Q: What surface of the target does the binder cover?

A: The target is a GIY-YIG domain-containing protein from the Parcubacteria group. The binder, an antibody Fv, covers a helix face, the neighbouring strands and residues near both termini. All structures and binding effects here are computational predictions, not measurements.

Q: These are the sequences, each chain numbered sequentially, with HC for heavy and LC for light.

Target: MYFLYVLKSIERGRRYIGIAKDIDKRLFEHNSGRVRSTKAYIPWHVVHKEVYDTKMDARNREAELKRHSWKRNELFNSLGI

Starting design: VH: EVQLVQSGAEVKKPGESLKISCKGSGYNFTYHTIHWVRQAPGQRLEWMGSIYSFPGYPAYNQKFKDRFVFSLDTSVSTAYLQISSLKAEDTAVYYCARDTHLAMDYWGQGTTVTVSS VL: DIQMTQSPSSVSASVGDRVTITCSASQGIFFSLNWYQQKPGKAPKLLIYHAKKLQSGVPSRFSGSGSGTDFTLTISSLQPEDFATYYCQYDYLNIPTFGGGTKLEIK

Structure prediction before any mutation:
Amino acid sequence: MYFLYVLKSIERGRRYIGIAKDIDKRLFEHNSGRVRSTKAYIPWHVVHKEVYDTKMDARNREAELKRHSWKRNELFNSLGI
Amino acid sequence: EVQLVQSGAEVKKPGESLKISCKGSGYNFTYHTIHWVRQAPGQRLEWMGSIYSFPGYPAYNQKFKDRFVFSLDTSVSTAYLQISSLKAEDTAVYYCARDTHLAMDYWGQGTTVTVSS
Amino acid sequence: DIQMTQSPSSVSASVGDRVTITCSASQGIFFSLNWYQQKPGKAPKLLIYHAKKLQSGVPSRFSGSGSGTDFTLTISSLQPEDFATYYCQYDYLNIPTFGGGTKLEIK
């Protein structure tokens, strides 16, 4: 199984969309400063997750949300973020 | 084998404090969130909140924000729940559980807390 | 916020019976409905995650179904060790919400 996940920074309200096989390990990497795009806004927490049978399905969902701002905004509005 | 082992039962008086430990083994403790779940006698399971393993950030159910403190000591793979100013209504079994971001897959055995005058 | 309605609150059944337990969420666009078994004096045990996926080590007589707002746990042929309380749990915005439980008793 593979996850699409959404992070929100606790102090700044920034959001980040990613995919991972292991969200816990990936969250540790973000919060330990090992991810260039997110280290400036540590700490992060998980606010949304979707599970997919394959990595490719998770990638397709990630690409959909990153490509289409209205889909991404609709998701964030539904989550109250 | 993944295990969560909690500290033993506590009998307390109103106004006292206690600290429950939850020691994880058989997995990388810093890669997992720990949930705290309460069950009063005859009641349903009640989520109290969670603590992210790193950097140890708590997230509380609003109901439990005032007297309940979550903490970690990653050097001994242990999560803690501290309850201050105990009330009779705090009488319950307190569980820790490991998160998979789908479900709580492993649970501690529970710590029974009795608060009585 | 999400409300979980679990029914029935109790059920009496015999060994070998088929039992169905339902859980309804007040809002349903989420994939994270789980089922737990709890025996007296013991911690809950995960049975079913993501509505339909069987946790490792759980007997195949347990199955989950449903989508949207309505979900079902089915035990196809009760065994003596299945008499317990069952809880559903819905995960919305990282806020777990538990159902009221269903106590499964021997008839």

Is HC Y31R + HC L102Y beneficial, detrimental or neutral?

A: Detrimental, the prediction says. HC Y31 in CDR-H1 lies against target helix residues K25 and F28, and HC L102 in CDR-H3 against target M1, F3 and V51. Arginine could repel that lysine, or tyrosine crowd the hydrophobic patch, but the candidate has no reliable placement.

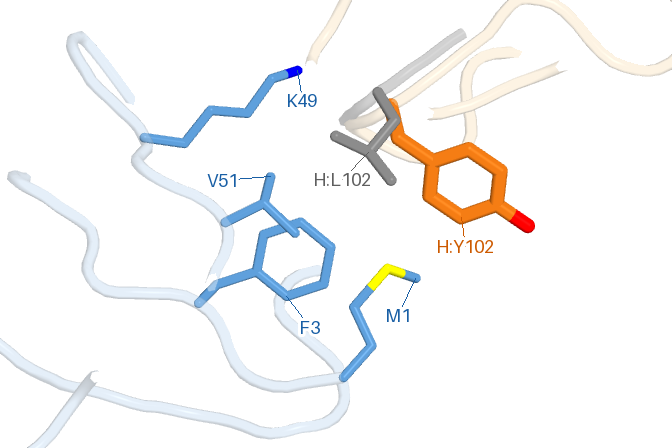
HC L102Y near target M1, F3, K49 and V51, with the old side chain gray, the new orange and the target blue. The close-ups each come from a single predicted structure, whose polar contacts are dashed; the description keeps to bonds found in a majority of the models.

Q: Is binding preserved, improved or reduced following HC T100L + LC H50Q?

A: Predicted binding is reduced. HC T100 only grazes target D24, while LC H50 in CDR-L2 rests on target V51. Losing that ring may matter, though the new pose is too uncertain to tell.

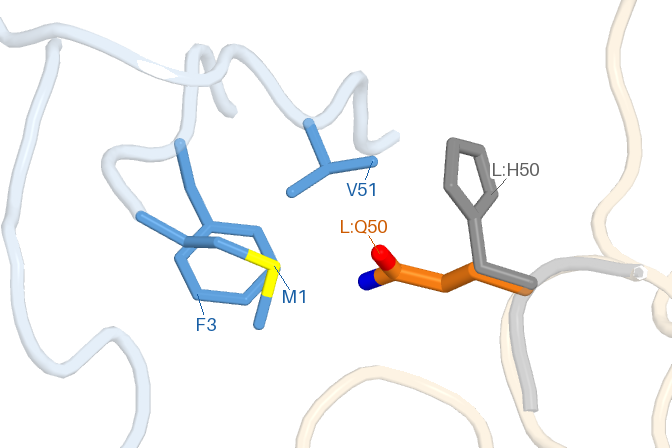
LC H50Q, overlaid on the earlier pose, near target M1, F3 and V51.

Q: Can LC Y92R + LC N94R out-bind the starting design?

A: No, it roughly ties in the prediction. In CDR-L3, LC R92 turns a faint contact into hydrogen bonds to the backbone of target S78 and L79. LC R94 leans on target H45 but gives up asparagine's bond to the target V46 backbone. Gains and losses may cancel, and the starting design stays.

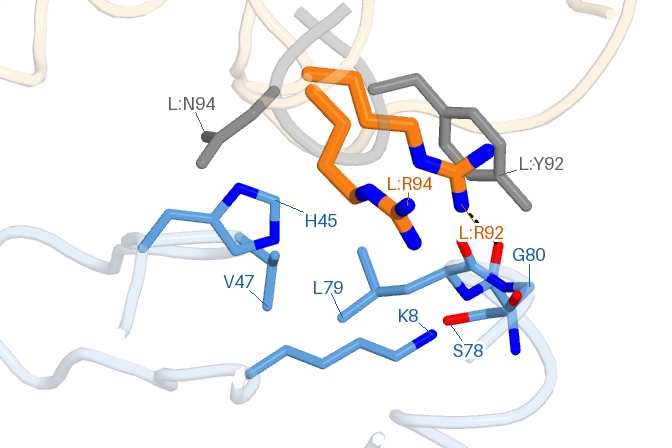
LC Y92R + LC N94R near target H45, S78 and L79, with the old binder overlaid on the new pose.

Q: Would I regret ordering HC Y31T + LC D91G?

A: Probably; predicted binding gets worse. The mutations remove the ring against target K25 and F28 and the acid that forms a salt bridge with target K49. Either could matter, and no dependable pose emerges.

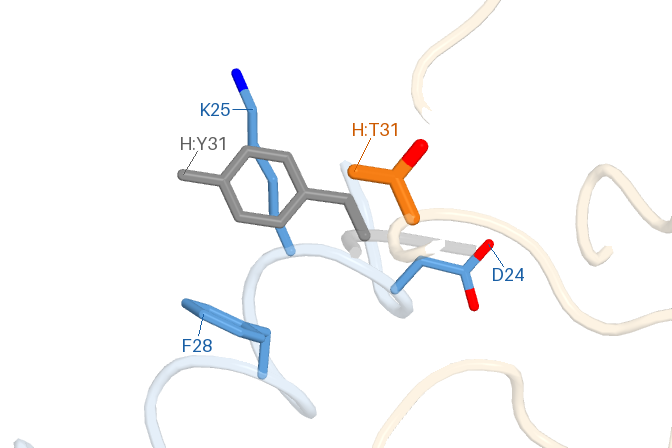
HC Y31T near target D24, K25 and F28.

Q: How would you label HC F54I + HC P55H?

A: Detrimental, as modelled. In CDR-H2, HC F54 covers target F28, N31 and S32, and HC P55 meets target N31. Isoleucine may cover the helix less well, or replacing proline may reshape the loop; the new contacts are unresolved.

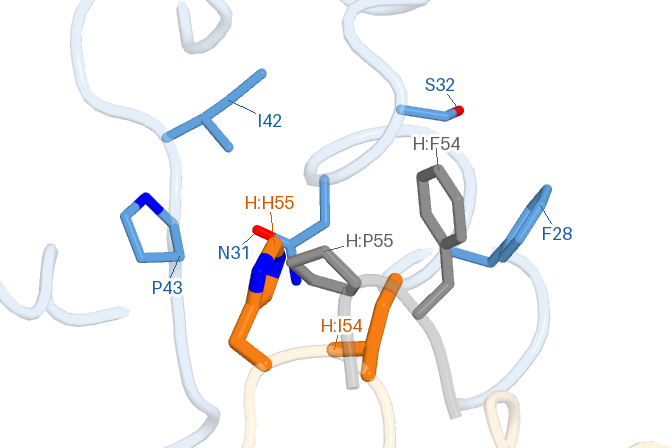
HC F54I + HC P55H near target F28, N31 and S32.

Q: What happens to binding with HC P55L + LC Y49L?

A: It is predicted to improve, making this the best design so far. HC L55 keeps target N31 and reaches P43 in a target loop, plausibly burying more nonpolar surface. In the framework, LC L49 drops tyrosine's faint contact with target M1.

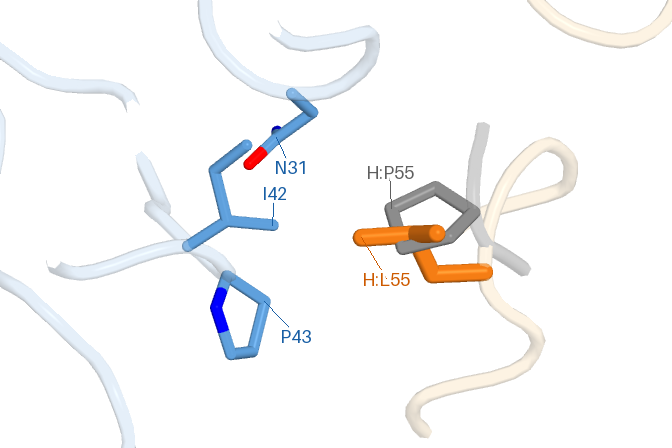
HC P55L near target N31, I42 and P43.

Q: Can HC Y52N + LC L93G beat that design?

A: No, it falls far short in the prediction. HC Y52 in CDR-H2 touches target L27, and LC L93 touches target L79. Both smaller replacements remove hydrophobic surface, a plausible cause, though the candidate cannot be placed with confidence.

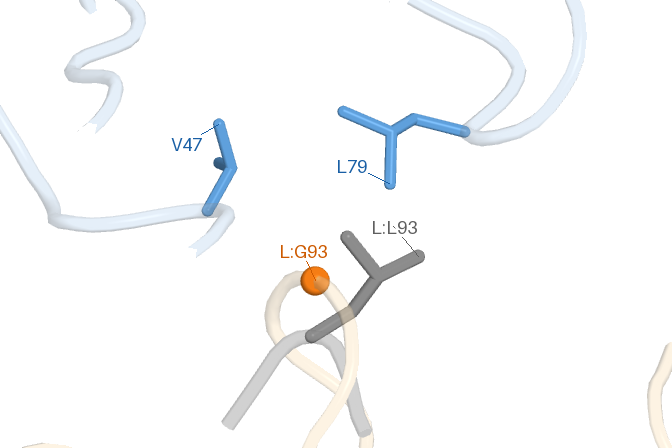
LC L93G near target V47 and L79.

Q: Would I regret HC Y52N + LC L93T?

A: Probably; expected binding is much worse, again without a trustworthy pose. Threonine in place of glycine brings no rescue. The shared HC Y52N is a suspect, but both candidates also lose the leucine facing target L79.

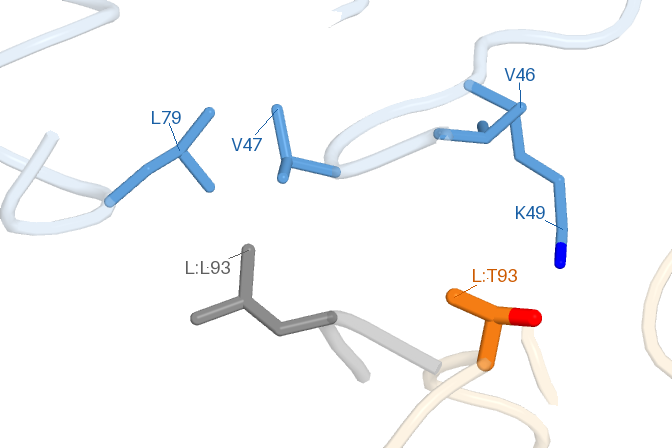
LC L93T, overlaid on the earlier pose, near target V47 and L79.

Q: Which label fits HC Y31E + HC F54G?

A: Strongly detrimental, by prediction. Both rings flanking target F28 disappear, and glutamate might also repel target D24. The model settles on no clear arrangement.

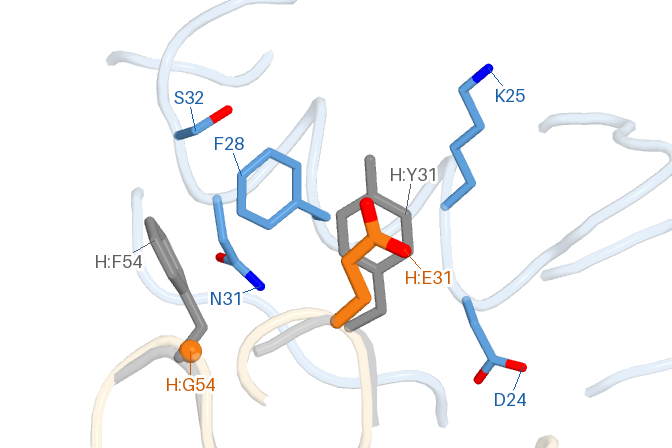
HC Y31E + HC F54G, overlaid on the earlier pose, near target D24, F28 and N31.

Q: How does binding respond to HC F54T + HC L102A?

A: Modelled binding is reduced. HC T54 keeps target F28 but loses N31 and S32. HC A102 leaves target F3 and V51 and merely brushes K49. Both side chains seem too small for these surfaces.

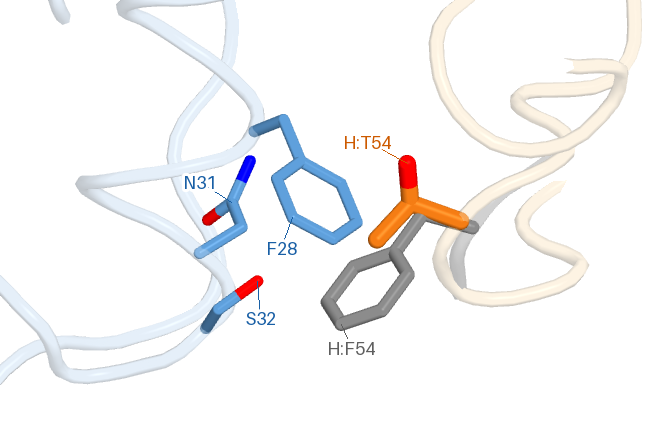
HC F54T near target F28, N31 and S32.

Q: Can LC S32D + LC Y92Q out-bind the best design so far?

A: Yes, by a wide predicted margin, and both mutations carry forward. In CDR-L1, LC S32 has no lasting contact, whereas aspartate forms a salt bridge with target K49. LC Q92 releases target L79, and LC L93 shifts toward target H48 and K49. The charge pairing is a likely contributor, though it isn't tested alone.

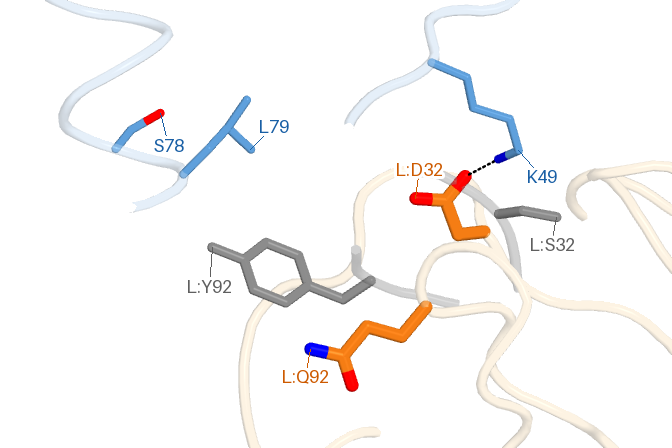
LC S32D + LC Y92Q near target K49, S78 and L79.

Q: Is HC Y31F + HC Y52F an order I'd regret?

A: Probably; predicted binding is far worse, with no credible pose. Each mutation removes just a hydroxyl. HC Y52 by now hydrogen-bonds to target N31, which phenylalanine's side chain cannot do, but HC Y31, beside target D24, K25 and F28, may need its hydroxyl too.

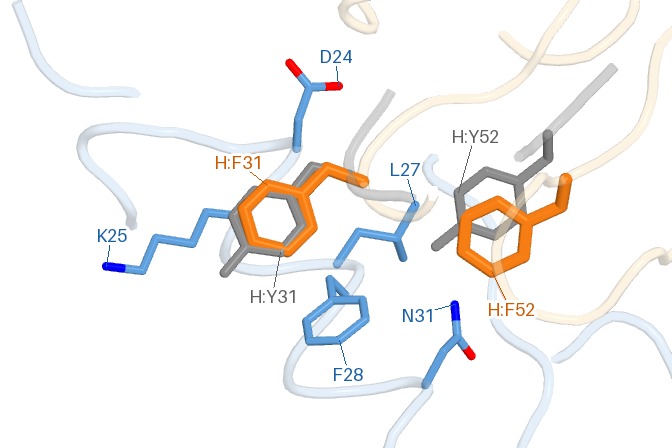
HC Y31F + HC Y52F near target D24, F28 and N31.

Q: What label does HC D99N + LC L93Q get?

A: Beneficial in the prediction, so both are kept. HC D99 in CDR-H3 sits close to target D24, and neutral asparagine presumably relieves that repulsion. LC Q93 trades leucine's contacts with target V47, H48 and K49 for a light touch on V46. HC H101 also rearranges, reaching target F3.

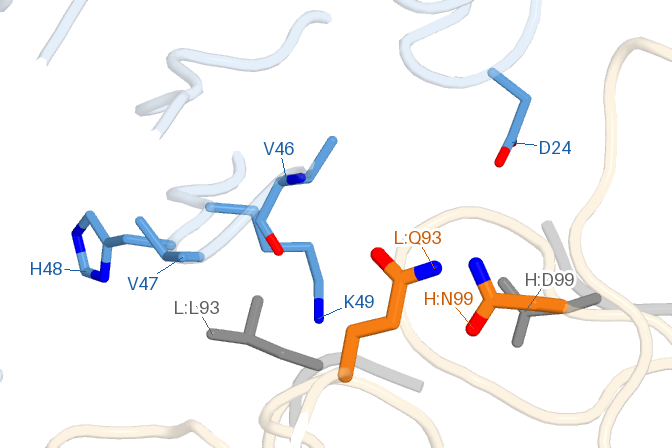
HC D99N + LC L93Q near target D24, V46 and K49.

Q: Does HC Y31V + LC K53G preserve, improve or reduce binding?

A: It reduces computed binding. HC V31 touches target D24 and F28 but loses K25. In CDR-L2, glycine gives up lysine's contact with target V51 and its salt bridge with target D53. Either loss could contribute.

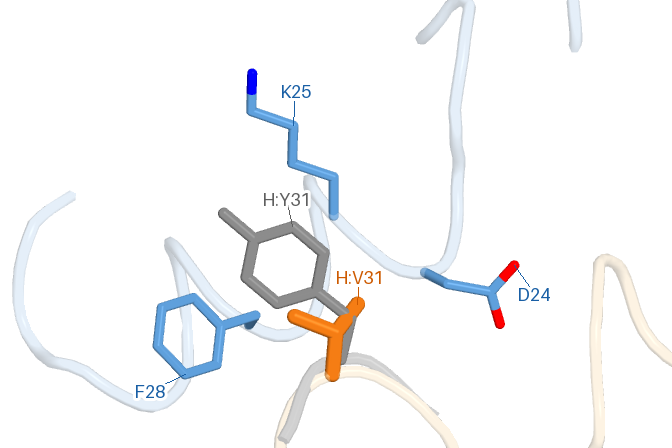
HC Y31V near target D24, K25 and F28.

Q: Can HC T100K + LC K53I outdo the best design so far?

A: Yes, it is predicted to, and it takes over. LC I53 sacrifices the salt bridge with target D53 but lies against target M1 and V51, a good nonpolar match. HC K100, like threonine, only skims target D24, though its charge may help. LC H50 gains a hydrogen bond to target K49 as LC D91 loses its salt bridge there.

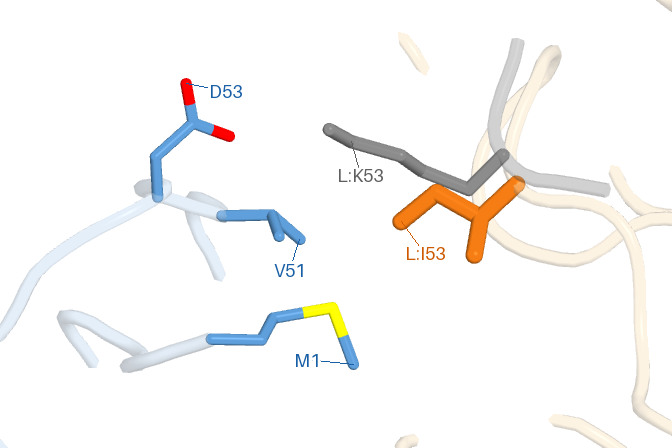
LC K53I near target M1, V51 and D53.

Q: Would I regret HC T30S + HC Y31W?

A: Not really; predicted binding is about the same, so neither is kept. Tryptophan covers target K25 and F28 as tyrosine does, and HC S30 sits somewhat more snugly against target F28 than threonine.

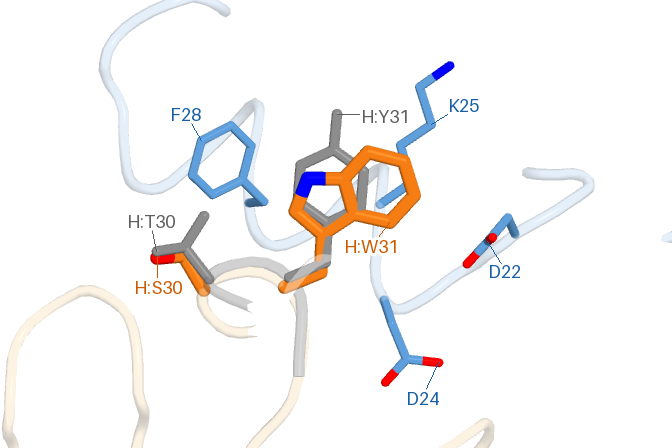
HC T30S + HC Y31W near target K25 and F28.

Q: Is HC Y31D + LC N94R beneficial, detrimental or neutral?

A: Detrimental, as computed. HC D31 loses target K25 and hardly reaches F28, while LC R94 firms up a faint contact with target H45. The hydrogen bond from HC Y52 to target N31 also goes. Since LC N94R appears in an earlier tie, the lost ring is the likelier cause.

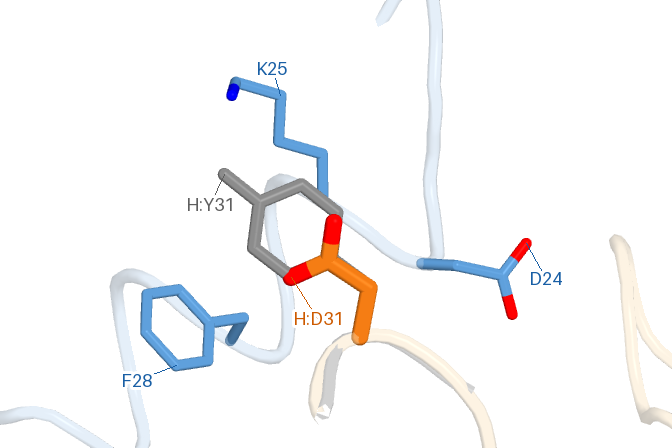
HC Y31D near target D24, K25 and F28.

Q: Where does HC N99G + LC D32E leave binding?

A: Greatly reduced, in the prediction. Before and after, HC position 99 only grazes target D24 and LC position 32 target K49, so direct contacts don't explain it. Elsewhere, HC Y52 loses its bond to target N31 and LC I53 leaves target V51, perhaps because the loops shift.

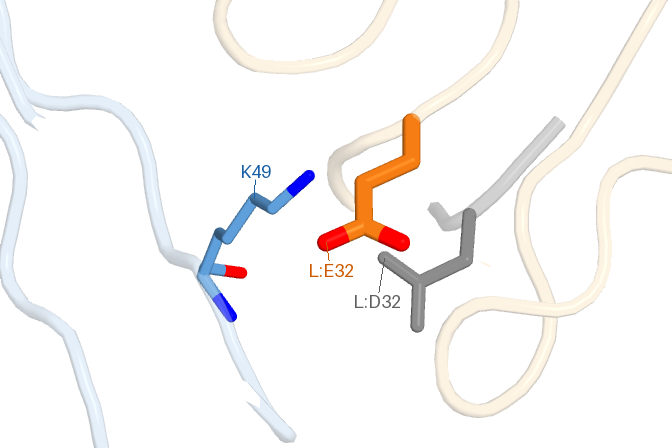
LC D32E near target K49.

Q: Which design comes out best overall?

A: The one with HC P55L + HC D99N + HC T100K + LC S32D + LC Y49L + LC Y92Q + LC L93Q + LC K53I. It has a confidently modelled interface and is predicted to bind far better than the start.

Final design: VH: EVQLVQSGAEVKKPGESLKISCKGSGYNFTYHTIHWVRQAPGQRLEWMGSIYSFLGYPAYNQKFKDRFVFSLDTSVSTAYLQISSLKAEDTAVYYCARNKHLAMDYWGQGTTVTVSS VL: DIQMTQSPSSVSASVGDRVTITCSASQGIFFDLNWYQQKPGKAPKLLILHAKILQSGVPSRFSGSGSGTDFTLTISSLQPEDFATYYCQYDQQNIPTFGGGTKLEIK

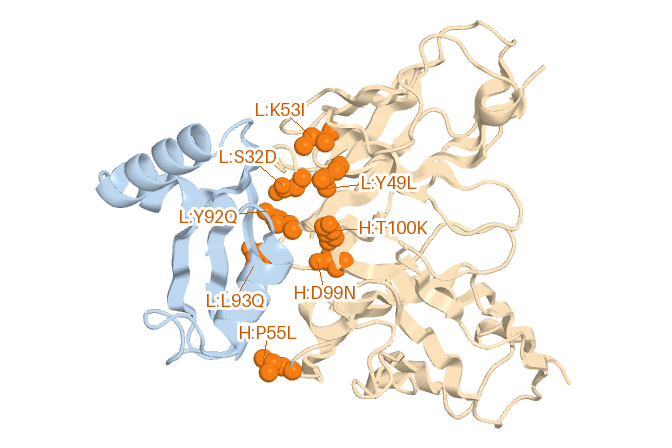
The final complex, with the target pale blue, the binder pale orange and side chains that differ from the start as orange spheres.

Q: What does this target want from a binder?

A: Mutations come in pairs, so individual credit is inferred. On the helix around target F28 and N31, the predictions favor large rings: tyrosine or tryptophan at HC 31, hydrogen-bonding tyrosine at HC 52 and phenylalanine at HC 54, with leucine at HC 55 reaching target P43.

Across the strands, they favor keeping HC H101 against target F3 and I23, HC L102 against target V46 and K49, and nonpolar LC I53 against target M1 and V51. Target K49 suits polar partners, with LC H50 bonding to it and LC D32 nearby. LC F30 covers target L75 and L79.

The predictions argue against an acid at HC 99 beside target D24, shrinking the helix-facing rings, stripping both tyrosine hydroxyls, and combining glycine at HC 99 with glutamate at LC 32.